Engineer: We have a nanobody against a bacterial DUF5615 domain-containing protein.

Target sequence: MKLLLDTCVWGGTRTPLVAAGYDVVWAGDWEADPGDEQILAMAYSESRILVTLDKDFGELAIVRGFPHCGIVRLVNLSSRQQASICLAVLKRYGEELQAGAIVTTELNRVRIRPAEEEPFN

Starting nanobody: QVQLVESGGGLVQAGGSLRLSCAASGSISSIYNMGWYRQAPGKQRDFLAVIASSGSALYADSVKGRFTISRDNAKNTAYLQMNSLKVEDTAVYYCAAIRVGYGRPSYWGQGTQVTVSS

This is the structural model for those sequences.
């Protein structure tokens, strides 16, 4: 699985994800923050699950309906918790995420918005 | 059902411009965004741009600043204006309809060839 970590995700999150075998890009390595729209477009263009702290990607993906390859939103987590919880979410919900689901997680709570089904007619 | 037909492809010199059109048959409702993709021989299909019925648009980094997507809802048509074309823009260009909330296209056009010569 391929991941893009948003700028605000703790950069140390990358290390355990790479060790688990994920292909990880962190937007915090870039010279400038290109903004949420460009980050979403880059994640989609490279078939990466987007990992973020920011609810603004929900507006882009749900309200505007822009395409994506899955989104993990981490809520109210410490830096170290971001890594461990992100790993757990990817292990449990990886197939749903690759289908376009949006997973929002706190320390003790997970919400999943599954991808909508394609029309059958 | 949605059917998509691309037009406007062809041969163009590097540095030139080309405008692609994508006409949708039937009722394209506000629940579909329209997108453009391309595929060069032996490569995967690349996302280029998507536009919502509101006119809000999103671009791949590789084409931002050179390509502009637009949409005429009354004509059920999307357009891709391509400026400053380069040889590496040579590909088959595909229109797509993306149902809001799906994360990926629901319908594809047959494609139109764009060839950029040096």
């Amino acid at each position: 699985m391929k991941l893009l970590l948003d700028t605000c995700v703790w950069g140390g999150t990358r290390t355990p994800l790479v060790a688990a075998g994920y292909d990880v890009v962190w937007a915090g390595d870039w010279e400038a923050d290109p903004g949420d729209e460009q980050i979403l477009a880059m994640a989609y263009s490279e078939s990466r699950i987007l990992v973020t702290l920011d609810k603004d990607f929900g507006e882009l993906a749900i309200v505007r309906g822009f395409p994506h390859c899955g989104i993990v939103r981490l809520v109210n987590l410490s830096s170290r918790q971001q890594a461990s919880i992100c790993l757990a979410v990817l292990k449990r919900y990886g197939e749903e995420l690759q289908a376009g689901a949006i997973v929002t997680t706190e320390l003790n709570r997970v919400r999943i918005r599954p991808a909508e089904e394609e029309p059958f007619n | 059902q949605v059917q998509l037909v691309e037009s406007g492809g062809g041969l163009v010199q590097a540095g030139g411009s080309l405008r692609l059109s994508c006409a949708a048959s039937g009722s394209i409702s506000s629940i579909y965004n329209m997108g453009w993709y391309r595929q060069a021989p032996g490569k995967q299909r690349d996302f280029l741009a998507v536009i919502a019925s509101s006119g809000s648009a999103l671009y791949a980094d590789s084409v931002k600043g050179r390509f502009t997507i637009s949409r005429d809802n009354a004509k059920n048509t999307a357009y891709l204006q391509m400026n400053s074309l380069k040889v590496e823009d040579t590909a088959v260009y595909y229109c797509a309809a993306i149902r809001v909330g799906y994360g990926r296209p629901s319908y594809w056009g047959q494609g139109t060839q764009v060839t950029v010569s040096s």

How does it sit?

Analyst: Numbering sequentially along each chain, its framework Tyr37 and Phe47 meet target Tyr44, CDR2 covers target Phe66 and Pro67, and CDR3 reaches from target Gly65 and His68 to the acidic tail. All structures and outcomes here are computed, and none is confirmed by experiment.

Engineer: Take Y107K, in CDR3, where the tyrosine grazes target Pro119 and Asn121.

Analyst: Predicted binding is improved, so this candidate becomes the incumbent. Lysine only brushes target Asn121. The contacts explain little, though a positive charge may suit the acidic tail.

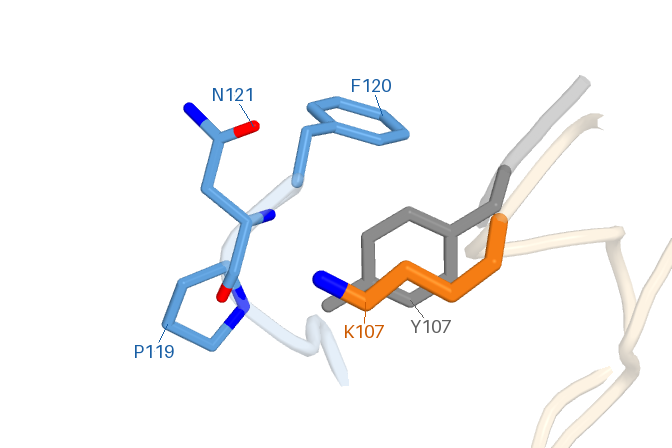
Y107K near target Pro119, Phe120 and Asn121, with the old side chain gray, the new one orange and target residues blue. These views use one predicted model apiece and draw its polar contacts as dashes; only those that persist from model to model count as bonds in the text.

Engineer: What about G103P? This CDR3 glycine makes a backbone-to-backbone hydrogen bond with target His68.

Analyst: It is predicted to stabilize the complex and carries forward. Proline keeps the bond and rests against target His68 and Gly100, probably filling space while stiffening the loop.

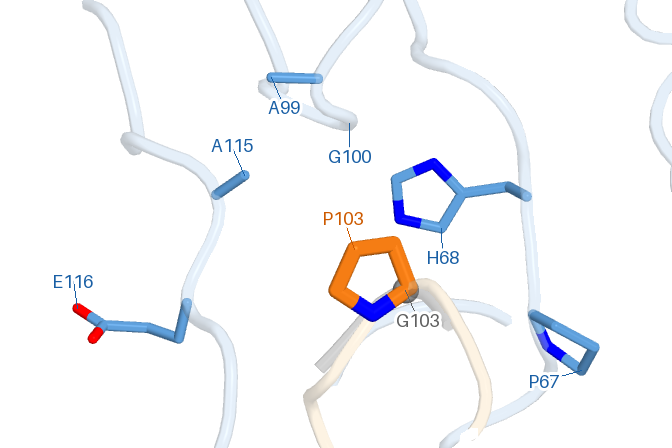
G103P beside target Pro67, His68 and Gly100.

Engineer: In CDR1, Tyr32 lies against target Glu118 and hydrogen-bonds to it. How does Y32E fare?

Analyst: The replacement is computed to be unfavorable. Glutamate finds no lasting partner, and binder Ser106 also loses its bond to target Glu118. Repulsion between the acids is a plausible cause.

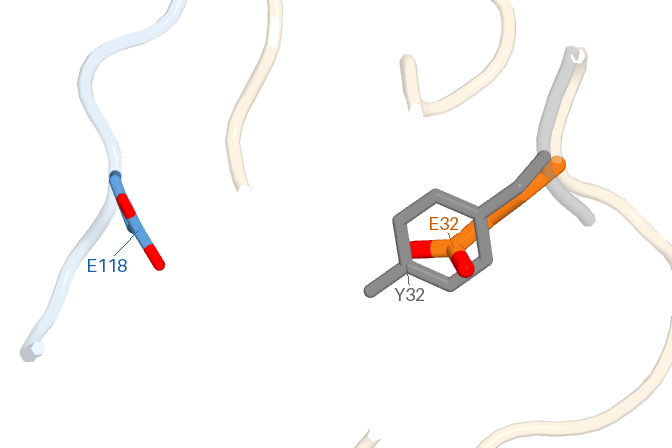
Y32E with target Glu118.

Engineer: And L58G? This CDR2 leucine packs against target Glu37, Ala41 and Phe66.

Analyst: Predicted binding is sharply reduced. Glycine merely skims target Gln38, Ala41 and Phe66. New contacts form elsewhere, but binder Tyr32, Lys64 and Ser106 lose hydrogen bonds. Removing the leucine probably leaves a hydrophobic gap.

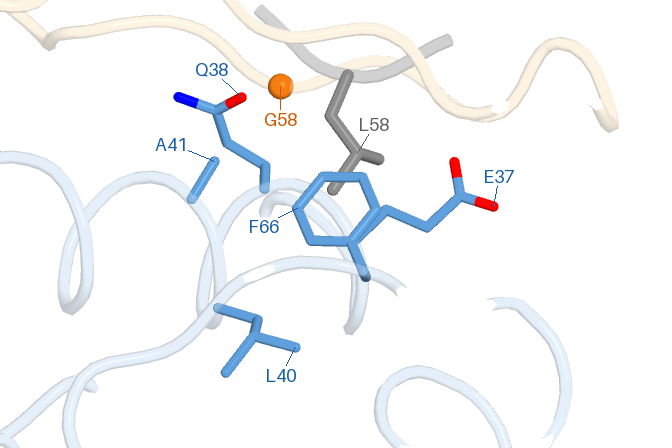
L58G among target Glu37, Ala41 and Phe66.

Engineer: Tyr102 in CDR3 lies along target Glu116, Glu117 and Glu118. What does Y102M do?

Analyst: It is predicted to destabilize the complex. Methionine retains target Glu116 and Glu117 but misses Glu118, suggesting that the broad ring covers this stretch better.

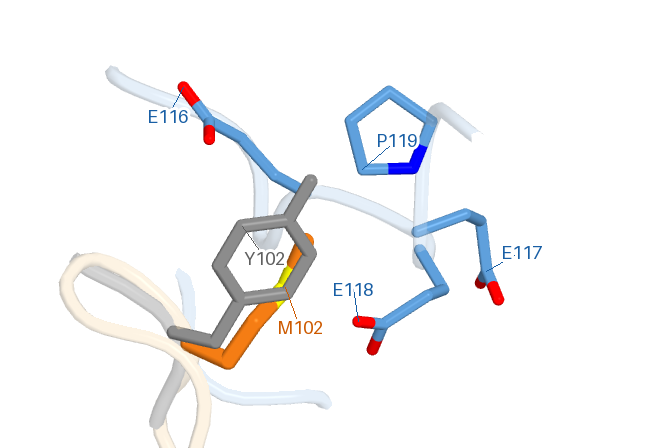
Y102M along target Glu116 to Pro119.

Engineer: Consider S56A, at a CDR2 serine that hydrogen-bonds to target Arg64.

Analyst: Predicted binding is reduced. Alanine makes only glancing contact with target Arg64 and Phe66. The missing hydroxyl, and with it the bond, is the likely cost.

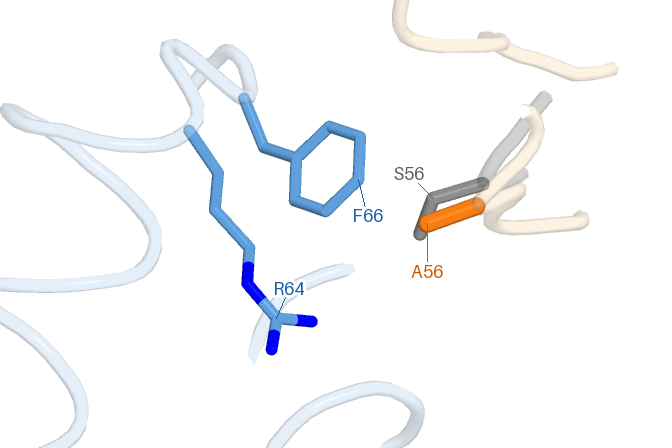
S56A beside target Arg64 and Phe66.

Engineer: How about G101P? This CDR3 glycine lightly touches target Ala61, Ile62, Gly65 and Arg113.

Analyst: That is computed to be favorable and joins Y107K+G103P in the incumbent. Proline packs against target Ile62 and Glu116, and binder Val100 settles onto target Gly65. Better packing and a stiffer loop seem to outweigh the loss of binder Tyr32's bond to target Glu118.

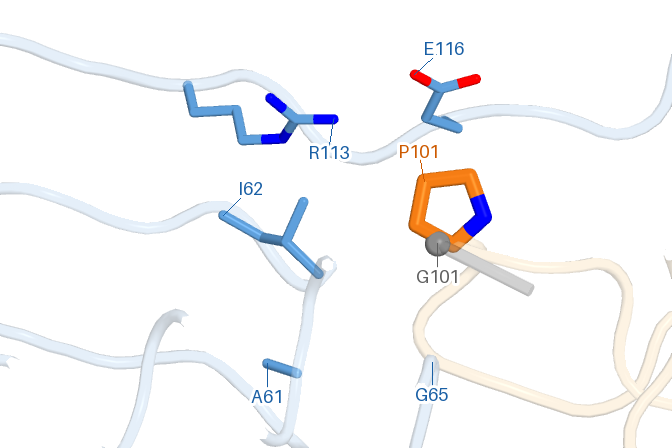
G101P near target Ile62, Gly65 and Glu116.

Engineer: Then V100P, at that CDR3 valine resting on target Gly65?

Analyst: It is predicted to destabilize the complex strongly. Proline still meets target Gly65, and binder Tyr32 and Arg99 engage target Glu118, but binder Pro101 leaves target Glu116. Proline here may force a backbone shape that misplaces its neighbor.

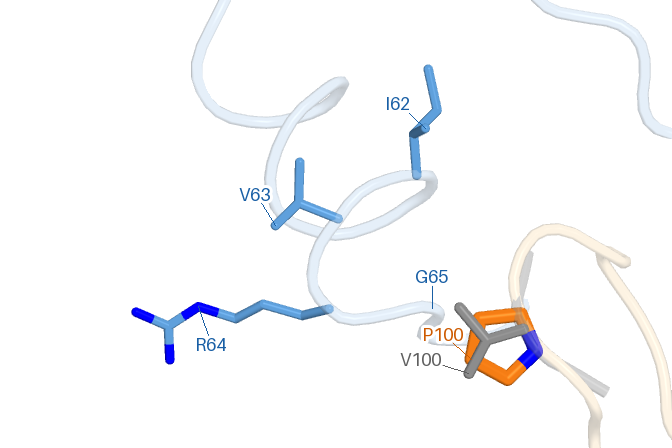
V100P beside target Ile62 to Gly65.

Engineer: What does L58G do in the present incumbent, where the leucine still touches target Glu37, Ala41 and Phe66?

Analyst: Again predicted binding is greatly reduced, and this time no reliable pose emerges. The added CDR3 proline apparently cannot compensate for the missing leucine.

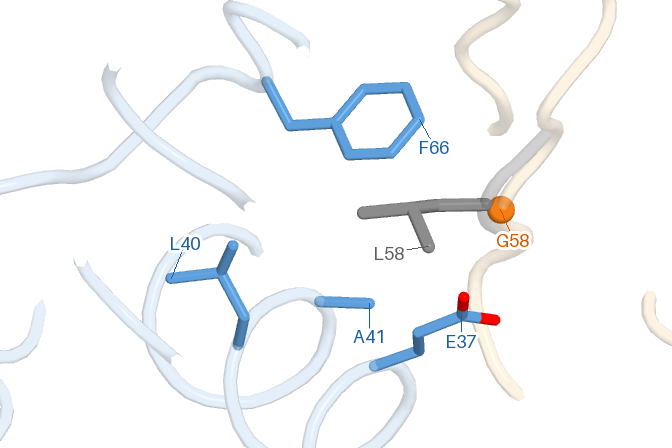
L58G overlaid on the earlier design's pose, near target Glu37, Ala41 and Phe66.

Engineer: Asn33 in CDR1 hydrogen-bonds to the backbone of target Arg64 and Gly65. What happens with N33A?

Analyst: The candidate is computed to be highly unfavorable. Alanine has no stable contact, and the nanobody shifts. Despite some new contacts, binder Val50 leaves target Phe66, binder Pro101 leaves target Ile62, and binder Pro103 loses its bond to target His68. The asparagine's amide probably holds the interface in register.

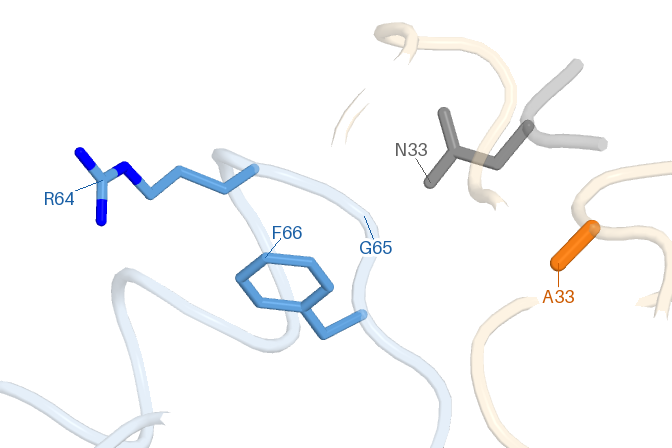
N33A facing target Arg64, Gly65 and Phe66.

Engineer: And P101R, where the proline packs against target Ile62 and Glu116?

Analyst: Predicted binding is much reduced. Arginine forms a salt bridge with target Glu116 but gives up Ile62, while binder Val100 comes off target Gly65. Compact packing appears to matter more here than pairing charges.

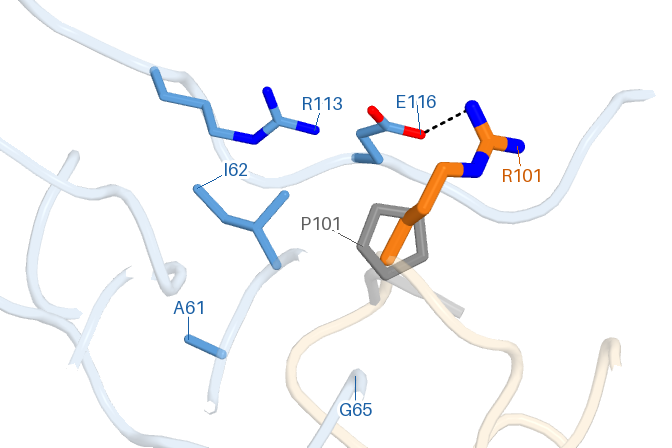
P101R near target Ile62, Arg113 and Glu116.

Engineer: The nanobody's Arg99, in CDR3, just grazes target Glu118. Does R99I matter?

Analyst: It is predicted to destabilize the complex, even though isoleucine gains packing on target Phe120. The contacts don't explain that, but losing a positive charge near the acidic tail might.

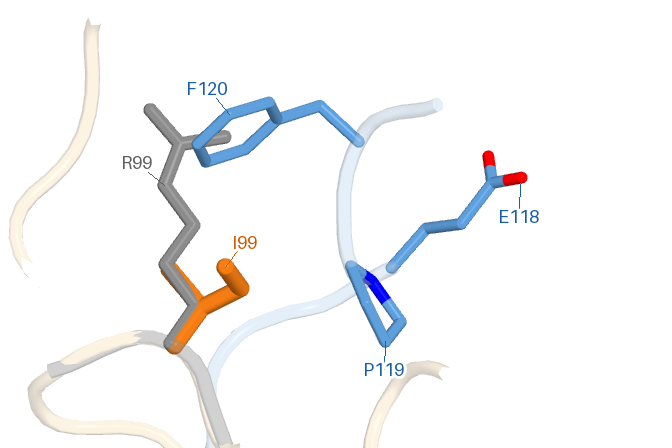
R99I near target Glu118, Pro119 and Phe120.

Engineer: What about L58K, at the leucine lying against target Glu37, Ala41 and Phe66?

Analyst: That is computed to be very unfavorable, and the nanobody cannot be placed with confidence. Even with target Glu37 nearby, a long, charged side chain probably suits this largely nonpolar spot poorly.

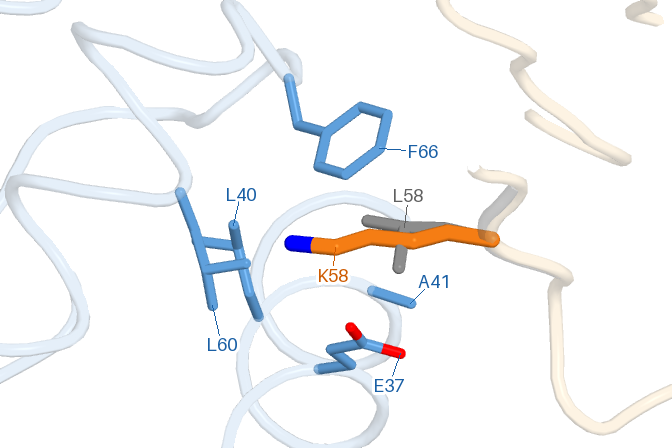
L58K overlaid on the earlier design's pose, near target Glu37, Leu40, Ala41 and Phe66.

Engineer: Arg104 in CDR3 hydrogen-bonds to the backbone of target Gln98 and Ala99 and packs against the latter. How does R104A compare?

Analyst: Predicted binding is reduced. Alanine keeps no persistent contact, presumably because it lacks both the reach and the side-chain donors for those backbone carbonyls.

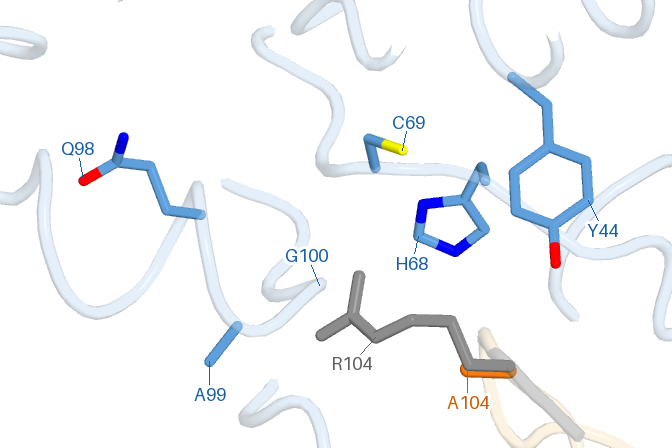
R104A near target Gln98, Ala99 and Gly100.

Engineer: Suppose L58F changes the leucine that meets target Glu37, Ala41 and Phe66.

Analyst: It is predicted to destabilize the complex severely, leaving no trustworthy pose. Taken with glycine and lysine, this suggests the site needs leucine's size and shape as well as its hydrophobicity.

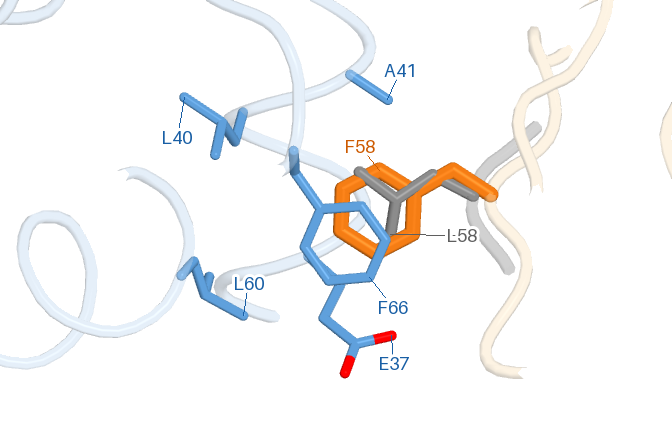
L58F among target Glu37, Leu40, Ala41 and Phe66.

Engineer: And V100W, where the valine sits on target Gly65?

Analyst: Predicted binding is heavily reduced. Tryptophan hydrogen-bonds to the backbone of target Ile62 and Val63, but binder Pro101 loses its packing on Ile62. Like proline at this position, it seems to disturb its neighbor's seating.

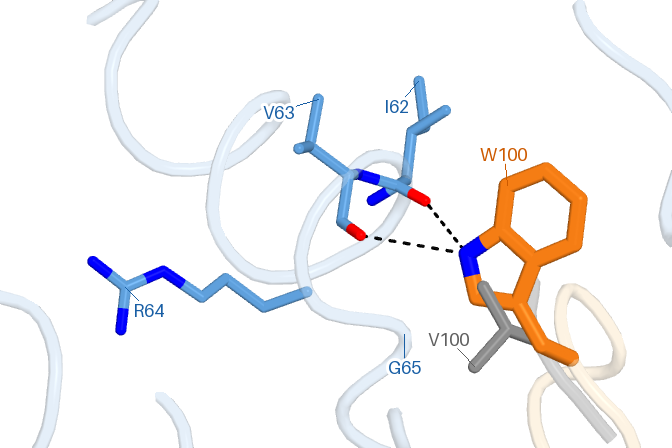
V100W beside target Ile62 to Gly65.

Engineer: What of P103F? The proline shares a backbone hydrogen bond with target His68 and packs against it and target Gly100.

Analyst: It is computed to be strongly unfavorable, with no dependable pose. Since glycine and proline both fit, the aromatic ring is probably too bulky for such a close backbone approach.

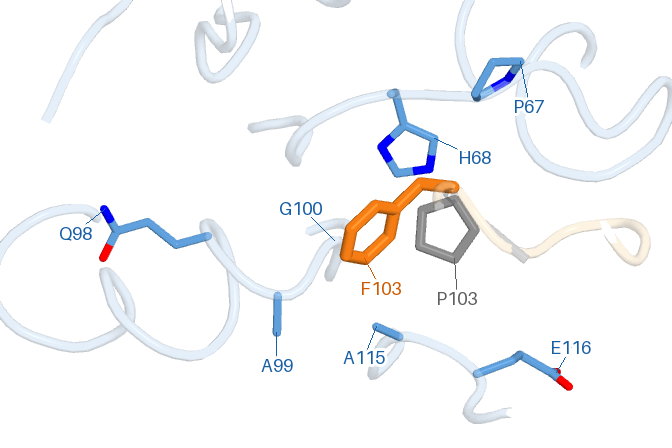
P103F overlaid on the earlier design's pose, near target His68, Ala99 and Gly100.

Engineer: Which design comes out best overall?

Analyst: The one carrying Y107K+G103P+G101P. Its predicted binding is greatly improved over the start, and its interface is modelled with confidence.

Final sequence: QVQLVESGGGLVQAGGSLRLSCAASGSISSIYNMGWYRQAPGKQRDFLAVIASSGSALYADSVKGRFTISRDNAKNTAYLQMNSLKVEDTAVYYCAAIRVPYPRPSKWGQGTQVTVSS

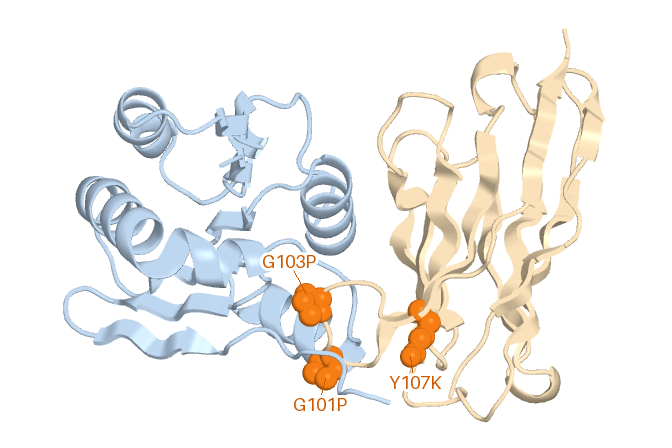
The final complex, with the target pale blue, the binder pale orange and side chains that differ from the start as orange spheres.

Engineer: So what does this target want from a binder?

Analyst: The predictions favor a close fit around target residues 62 to 68. On the binder, that means Asn33's amide bonding to the backbone of target Arg64 and Gly65, a medium-sized aliphatic Leu58 against target Phe66 and Ala41, and a compact Val100 on target Gly65. Prolines at binder positions 101 and 103 add packing on target Ile62 and His68.

Around that core, they favor Ser56's hydroxyl for target Arg64, Arg104's reach to the backbone of target Gln98 and Ala99, and Tyr102's ring along the glutamates, with positive charge at binder positions 99 and 107 apparently helpful. Binder Tyr37 and Phe47 stay on target Tyr44, though their importance is untested.

The predictions argue against an acid facing target Glu118, against shrinking, charging or enlarging binder Leu58, against proline at binder position 100, and against bulky side chains at 100, 101 or 103. A new salt bridge or hydrogen bond does not appear to repay lost packing there.